# A nanobody against a Streptomyces acyl carrier protein

Target, acyl carrier protein from Streptomyces: MPHYRAKEDHREMQPMSDCYEALAYQLTHSFSIPRKKITPSATLDDVGLDSLGVVELFLSLQEIWGIPLDEGQVTPSLTIAQTATLIEKQLTAARGDTAP

Starting nanobody, numbered sequentially along the chain: QVQLQESGGGLVMTGGSLRLSCAVSGRTYLKYDVAWFRQAPGKEREFVSGMLWVRGTTYSADSVKDRFTISRDKTKNTVYLQMNSLKPEDTAVYYCAAAFPFLPDSITDPEDMKYWGQGTQVTVSS

Backbone model:
């Protein structure tokens, strides 16, 4: 379970993935979070998701994005980058048939 | 980055059929929603038919819904558009496009598409 909180994680040349961009898009359009608040190091709590908002995000990830997630894997303390990484790992691990 | 490659276009007589394919390649771990658009000379690009990947729900423009069927092969990351009973007014360049998965109303507007194919020409003659 990664605990990324450092401002400098983006300098490890981790590009903004489609998962990150899609997550940012959903946060802005479905949760009305200003795009400028959405940075890789910000936590879900930092951008304004309370416990209810995190549950709504979790359900959306399962239903709309088709991600098999266990309850509790998405928490307010995850950064946006960590959440995107979790999404990507679940998509690639659970399907087995995903080709890049 | 994701790439979309259309195929299956060509010349067909009125009343004929064509099957277009859209192969999705690259970093495809997201389950993108896919839609077909078309653009005739001098006209704006218009929605033809689309599919929400996860739920399998399909949408089609009224002008084609009785004649065109969208489908996919999940194992090949390929989406198909079966076009039956073709008319001269179906003549256009057909594009497949992919959108990030979220609420369903995003697949009919070309400005909401993240990735586009290069297009395949469909010409329906008398």
């Amino acid at each position: 379970m990664p605990h990324y909180r450092a401002k400098e994680d983006h300098r490890e040349m981790q590009p903004m993935s489609d998962c990150y961009e899609a997550l940012a898009y959903q946060l802005t359009h479905s949760f009305s979070i200003p795009r400028k608040k959405i940075t890789p190091s910000a936590t879900l709590d930092d951008v304004g998701l309370d416990s209810l908002g995190v549950v709504e995000l979790f359900l959306s990830l399962q239903e709309i994005w088709g991600i098999p997630l266990d309850e509790g894997q998405v928490t307010p303390s995850l950064t946006i980058a960590q959440t995107a990484t979790l999404i990507e790992k679940q998509l690639t691990a659970a399907r087995g048939d995903t080709a890049p | 980055q994701v790439q979309l490659q259309e195929s299956g276009g060509g010349l067909v007589m009125t009343g004929g059929s064509l099957r277009l394919s859209c192969a999705v390649s690259g970093r495809t771990y997201l389950k993108y929603d896919v839609a077909w658009f078309r653009q005739a000379p001098g006209k704006e690009r218009e929605f033809v038919s689309g599919m929400l990947w996860v739920r399998g729900t399909t949408y089609s423009a009224d002008s084609v819904k009785d004649r065109f069927t969208i489908s996919r092969d999940k194992t090949k990351n390929t989406v198909y558009l079966q076009m039956n009973s073709l008319k001269p007014e179906d003549t256009a360049v057909y594009y497949c496009a992919a959108a990030f998965p979220f609420l369903p109303d995003s697949i009919t507007d070309p400005e909401d598409m993240k990735y586009w194919g290069q297009g395949t020409q469909v010409t329906v003659s008398s």

All structures and binding effects described here are predicted by computation rather than measured in the laboratory.

## The CDR loops around target Trp65 and Asp18

The first design carries P101V in CDR3 and ranks far worse than the starting nanobody, the initial reference. Pro101 packs against target Trp65 and hydrogen-bonds to it through the backbone. With valine, no reliable binding arrangement emerges, perhaps because the proline ring holds the loop in shape.

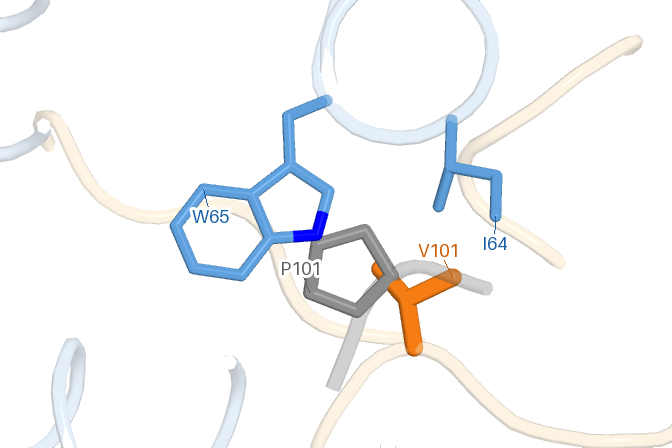
P101V beside target Ile64 and Trp65, with the old side chain gray, the new one orange and target residues blue. Throughout, dashed lines are the polar contacts of just the one model drawn; the text goes by what most predictions agree on, which may be fewer bonds.

Combining V54M in CDR2 with Y115F in CDR3 is expected to hurt greatly. Val54 rests on target Ile64, Trp65 and Gly66, while Tyr115 hydrogen-bonds to target Asp18. The design cannot be placed with confidence, and either the longer methionine or the missing hydroxyl could be responsible.

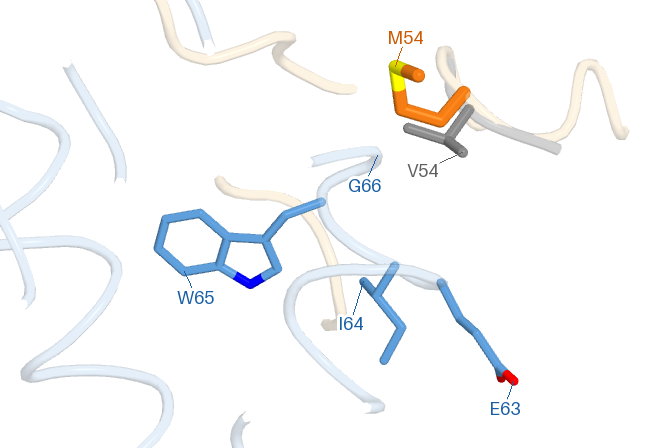
V54M, overlaid on the earlier design's pose, near target Glu63 through Gly66.

With R27K in CDR1, L52N in CDR2 and F102G in CDR3, predicted affinity is higher, and this design becomes the reference. The contacts do not explain the gain. Lys27 lacks arginine's salt bridge to target Glu88, and position 52 makes no lasting contact either way. Phe102 lay against target Tyr25, whereas glycine only grazes that region. The nanobody shifts, so removing the ring may let it settle differently, but no single mutation can be credited.

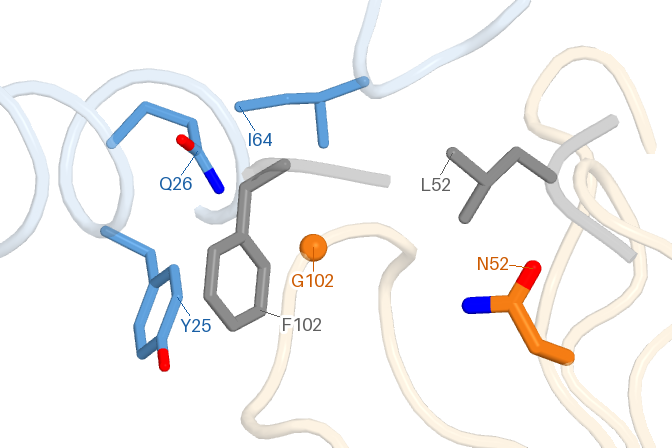
F102G and L52N, shown with target Tyr25, Q26 and Ile64.

Adding D33N in CDR1 and E111T in CDR3 is expected to help, and both are carried forward. Neither position touches the target steadily, before or after. The nanobody moves again: its Lys27 gains a salt bridge to target Glu88 and its Gln1 reaches target Ser17 and Asp18, while its Leu30 loses some packing. Removing two negative charges may favor the approach to an acidic surface.

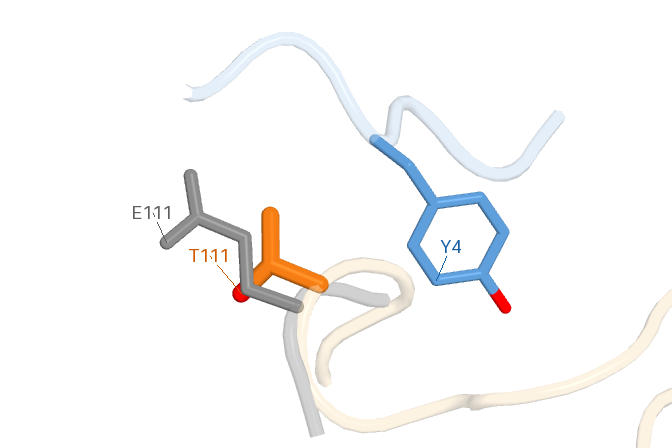
E111T, shown with target Tyr4.

The reversions K27R, N33D and G102F together rank far worse than this reference. Arg27 scarcely reaches target Glu88, and position 33 stays out of contact. Phe102 exchanges glycine's backbone hydrogen bond to target Gln26 for packing on Tyr25, Gln26 and His29. As the nanobody shifts, its Leu30 also loses a backbone hydrogen bond to target Trp65. The added packing apparently does not offset these losses.

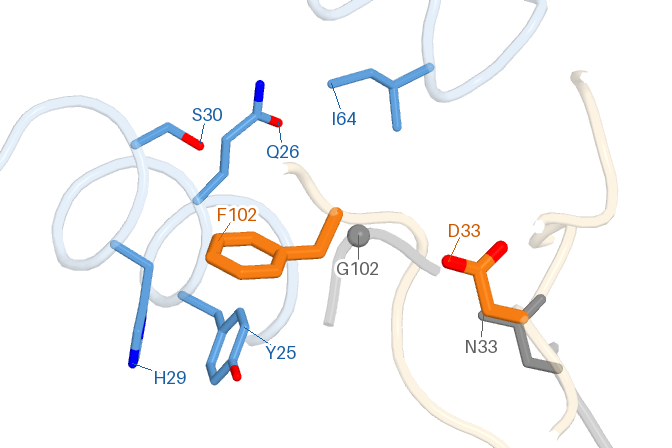
G102F and N33D, shown with target Tyr25, Gln26, His29, Ser30 and Ile64.

F100L, alone in CDR3, is expected to give a stronger binder, which becomes the reference. Phenylalanine contacts target Asp18 and Glu21, and leucine only Asp18. However, the nanobody's Lys114 now forms a salt bridge with Asp18, and its Pro104 packs on target Tyr25. The smaller side chain plausibly gives its neighbors room to engage.

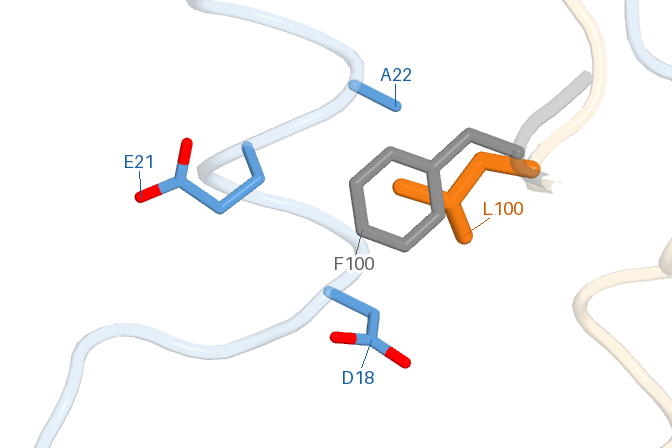
F100L beside target Asp18, Glu21 and Ala22.

## CDR1 and CDR3 across the target helices

A design with Y29S and K31E in CDR1 and Y115R in CDR3 is far inferior by the score. Tyr29 hydrogen-bonds to target Glu88 and lies across Glu88, Leu91, Thr92 and Arg95; serine retains only Leu91. Glu31 trades lysine's contacts with target Trp65 for a salt bridge to Arg95, and Arg115 replaces tyrosine's hydrogen bond to target Asp18 with another salt bridge. The nanobody shifts, and its Lys27 loses target Glu88. Here, new charge pairs do not seem to make up for a disturbed fit.

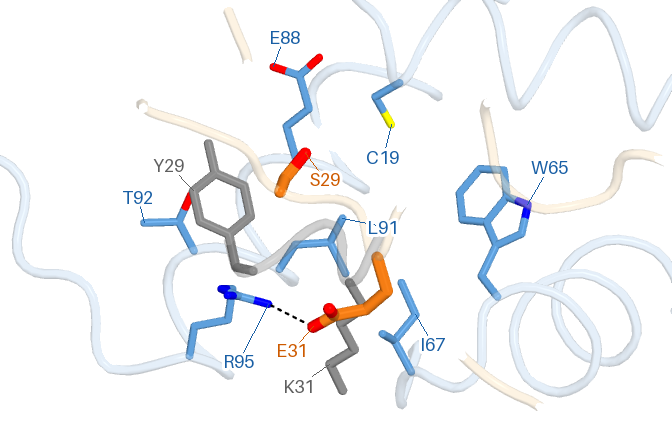
Y29S and K31E, shown with target Trp65, Glu88, Leu91, Thr92 and Arg95.

Predicted affinity is much lower with three CDR3 mutations, L100S, L103F and K114Y. In the reference, Leu100 and Lys114 meet target Asp18, and Leu103 rests on target Tyr25. The design yields no dependable complex. Serine removes nonpolar surface, phenylalanine adds bulk and tyrosine cannot form the salt bridge, but their effects cannot be separated.

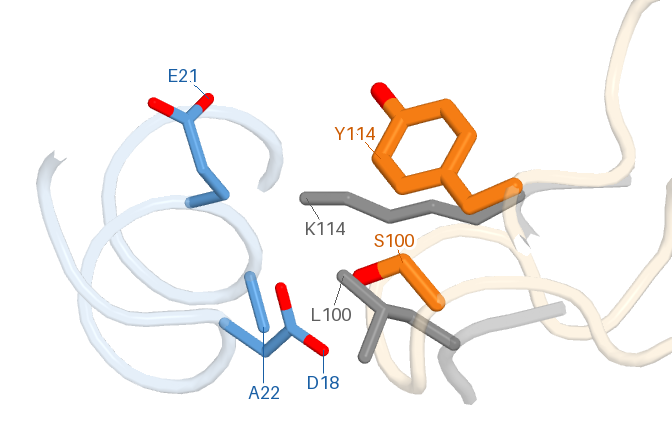
K114Y and L100S, overlaid on the earlier design's pose, near target Asp18, Glu21 and Ala22.

The CDR1 mutation L30I is expected to hurt. Leu30 makes a backbone hydrogen bond to target Trp65, whereas isoleucine packs on target Cys19 instead. The nanobody's Pro101 also loses contact with target Ile64. Isoleucine branches closer to the main chain, which may disfavor the backbone geometry that the bond requires.

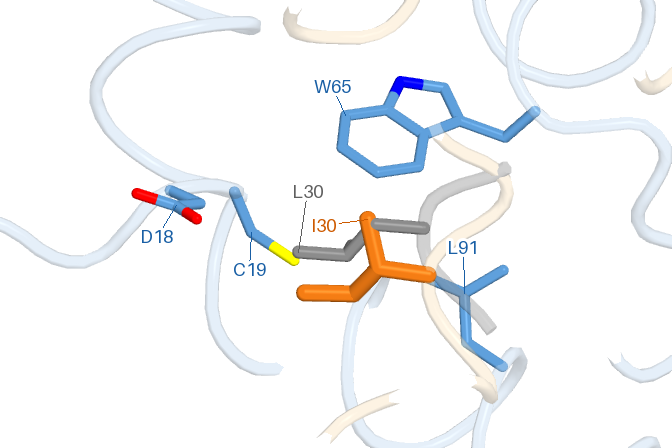
L30I among target Asp18, Cys19, Trp65 and Leu91.

P101L in CDR3 ranks far below the reference. Proline sits against target Ile64 and Trp65, and leucine leaves the nanobody without a credible placement. Since valine fares similarly, this position seems to need proline's shape or rigidity, beyond simple hydrophobicity.

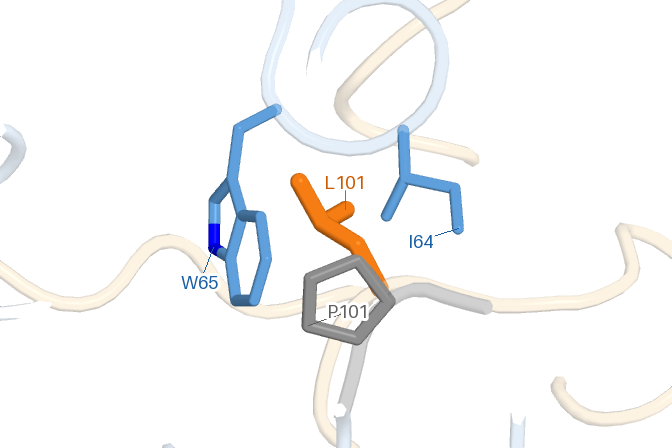
P101L, overlaid on the earlier design's pose, beside target Ile64 and Trp65.

## The faces meeting target Asp18, Tyr25 and Glu88

Pairing Y32W in CDR1 with L103A in CDR3 is expected to make a much weaker binder. Trp32 still packs on target Asp18 but lacks tyrosine's hydrogen bond, and Ala103 still touches target Tyr25. The nanobody shifts, with its Lys27 switching from target Glu88 to Asp18 and its Leu100 leaving Asp18. The lost hydrogen bond may matter, although the smaller side chain at 103 could also contribute.

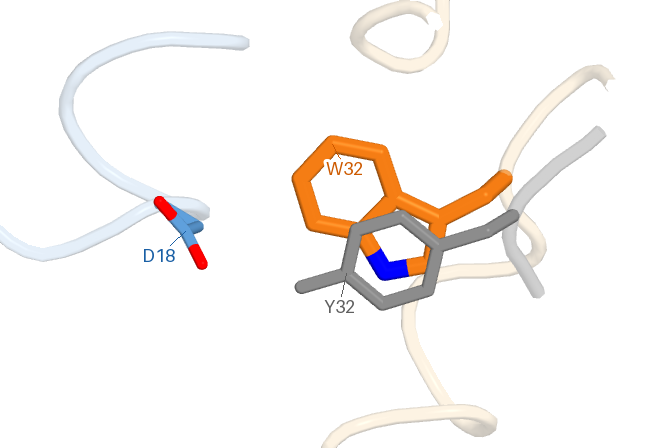
Y32W beside target Asp18.

At the same positions, Y32F and L103Y also rank far worse. Phe32 has little contact with target Asp18, while Tyr103 keeps the packing on target Tyr25. The nanobody's Lys27 again moves from Glu88 to Asp18. Both designs remove the Tyr32 hydroxyl, suggesting that it helps orient CDR1, though neither isolates it.

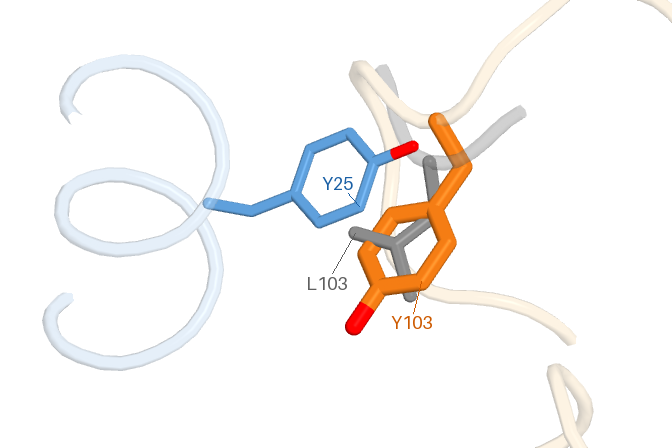
L103Y beside target Tyr25.

Y29S on its own lowers predicted affinity. Serine loses the hydrogen bond to target Glu88 and only brushes Leu91 and Thr92, so it appears too short to cover this stretch of helix. The penalty is milder than when K31E and Y115R accompany it, implying that one or both of those add harm.

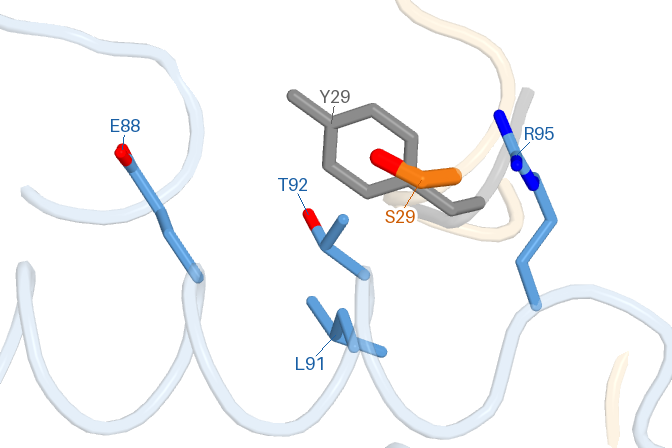
Y29S facing target Glu88, Leu91, Thr92 and Arg95.

The combination of K27H, L100F and G102R is far inferior by the score. His27 gives up the salt bridge to target Glu88, consistent with a shorter, mostly uncharged side chain. Phe100 lies on target Glu21, Ala22 and Tyr25 instead of Asp18, and Arg102 packs on target Tyr25 and His29 without the backbone bond to Gln26. The nanobody's Leu103 and Pro104 both leave Tyr25, possibly displaced by the added bulk.

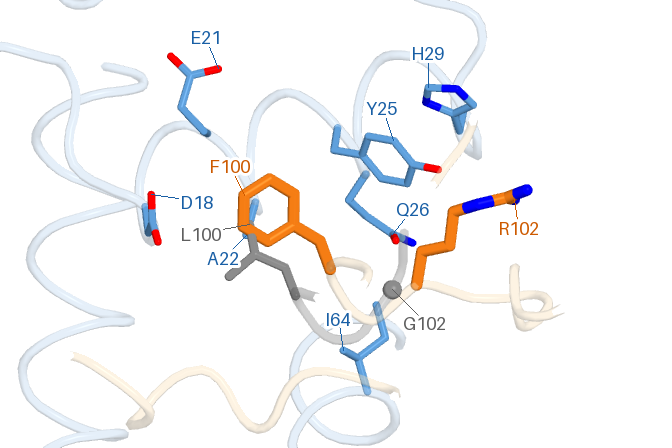
L100F and G102R, shown with target Asp18, Glu21, Ala22, Tyr25, Gln26 and His29.

Restoring both CDR3 phenylalanines, through L100F and G102F, is expected to hurt badly. Phe100 contacts target Asp18 and Glu21, while Phe102 packs on target Ala22 and Tyr25 and loses the Gln26 bond. In the shifted complex, the nanobody's Pro104 no longer packs on Tyr25, nor its Lys114 on Asp18. This partly undoes the gains seen with F100L and suggests that the rings crowd their neighbors.

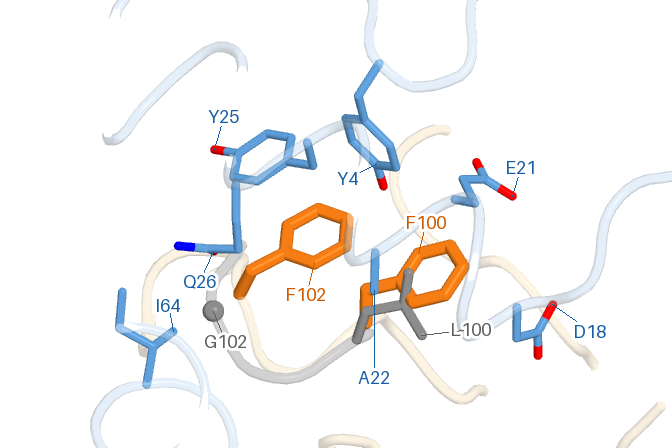
G102F and L100F, shown with target Asp18, Glu21, Ala22, Tyr25 and Gln26.

With Y32K in CDR1, predicted affinity falls sharply. Tyrosine both packs on target Asp18 and hydrogen-bonds to it. Lysine could in principle pair with that carboxylate, yet no convincing complex forms. Together with the tryptophan and phenylalanine designs, this suggests that the site favors a ring bearing a hydroxyl.

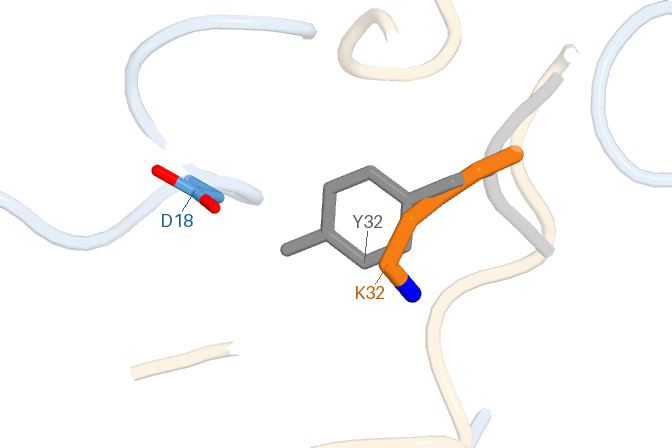
Y32K, overlaid on the earlier design's pose, beside target Asp18.

G102R with P104F in CDR3 ranks about level with the reference, which is retained. Arg102 packs on target Tyr25 in place of the backbone bond to Gln26, and Phe104 loses proline's contact with Tyr25. The nanobody shifts, and its Leu103 moves from Tyr25 to target Glu63 and Ile64. The loop tip seems to have an alternative arrangement, so glycine is not strictly required at 102.

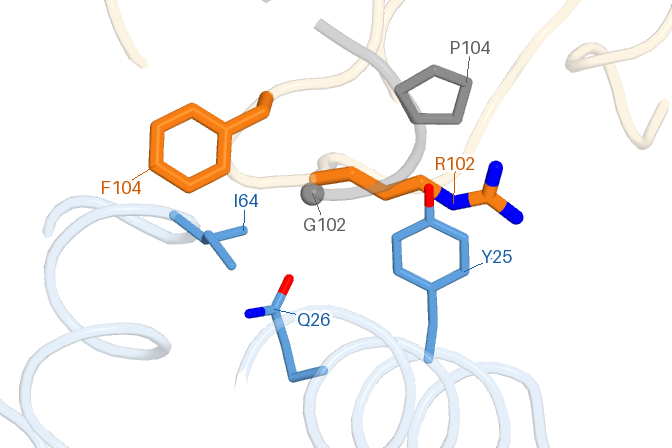
G102R and P104F, shown with target Tyr25, Gln26 and Ile64.

## The whole interface

The best design carries R27K, D33N, L52N, F100L, F102G and E111T. It ranks far better than the starting nanobody, and its interface is predicted with moderate confidence.

Final nanobody: QVQLQESGGGLVMTGGSLRLSCAVSGKTYLKYNVAWFRQAPGKEREFVSGMNWVRGTTYSADSVKDRFTISRDKTKNTVYLQMNSLKPEDTAVYYCAAALPGLPDSITDPTDMKYWGQGTQVTVSS

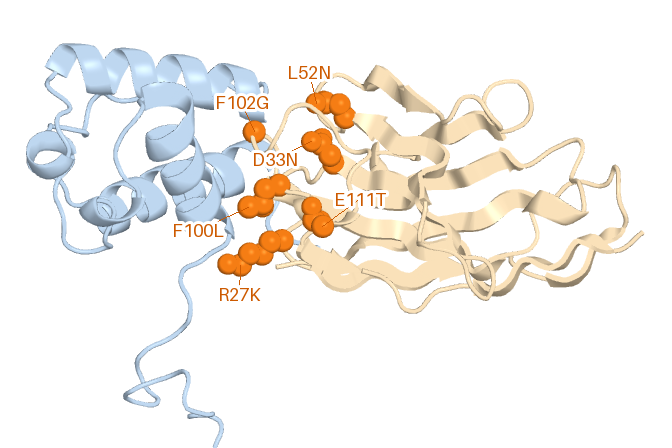
The final complex, with the target pale blue, the nanobody pale orange and side chains that differ from the start as orange spheres.

At target Asp18, the predictions favor a cluster of nanobody partners: tyrosines at 32 and 115 for hydrogen bonds, lysine at 114 for a salt bridge, and leucine rather than phenylalanine at 100. Along the target helix bearing Glu88, they favor a broad tyrosine at 29 and a positively charged lysine at 27. Target Trp65 is held by nanobody Pro101, Val54, Lys31 and the backbone of Leu30, while target Tyr25 and Gln26 meet Gly102, Leu103 and Pro104. Neutral residues at 33 and 111 are favored as a pair, despite making no steady contact.

The support is most direct for nanobody Tyr29, Leu30, Tyr32, Leu100 and Pro101, each tested by a single mutation. The predictions argue against replacing Pro101 or Tyr32, shortening Tyr29, putting isoleucine at 30, or placing phenylalanines at 100 and 102 together. Overall, they favor a compact CDR3 and well-placed hydrogen bonds over added bulk.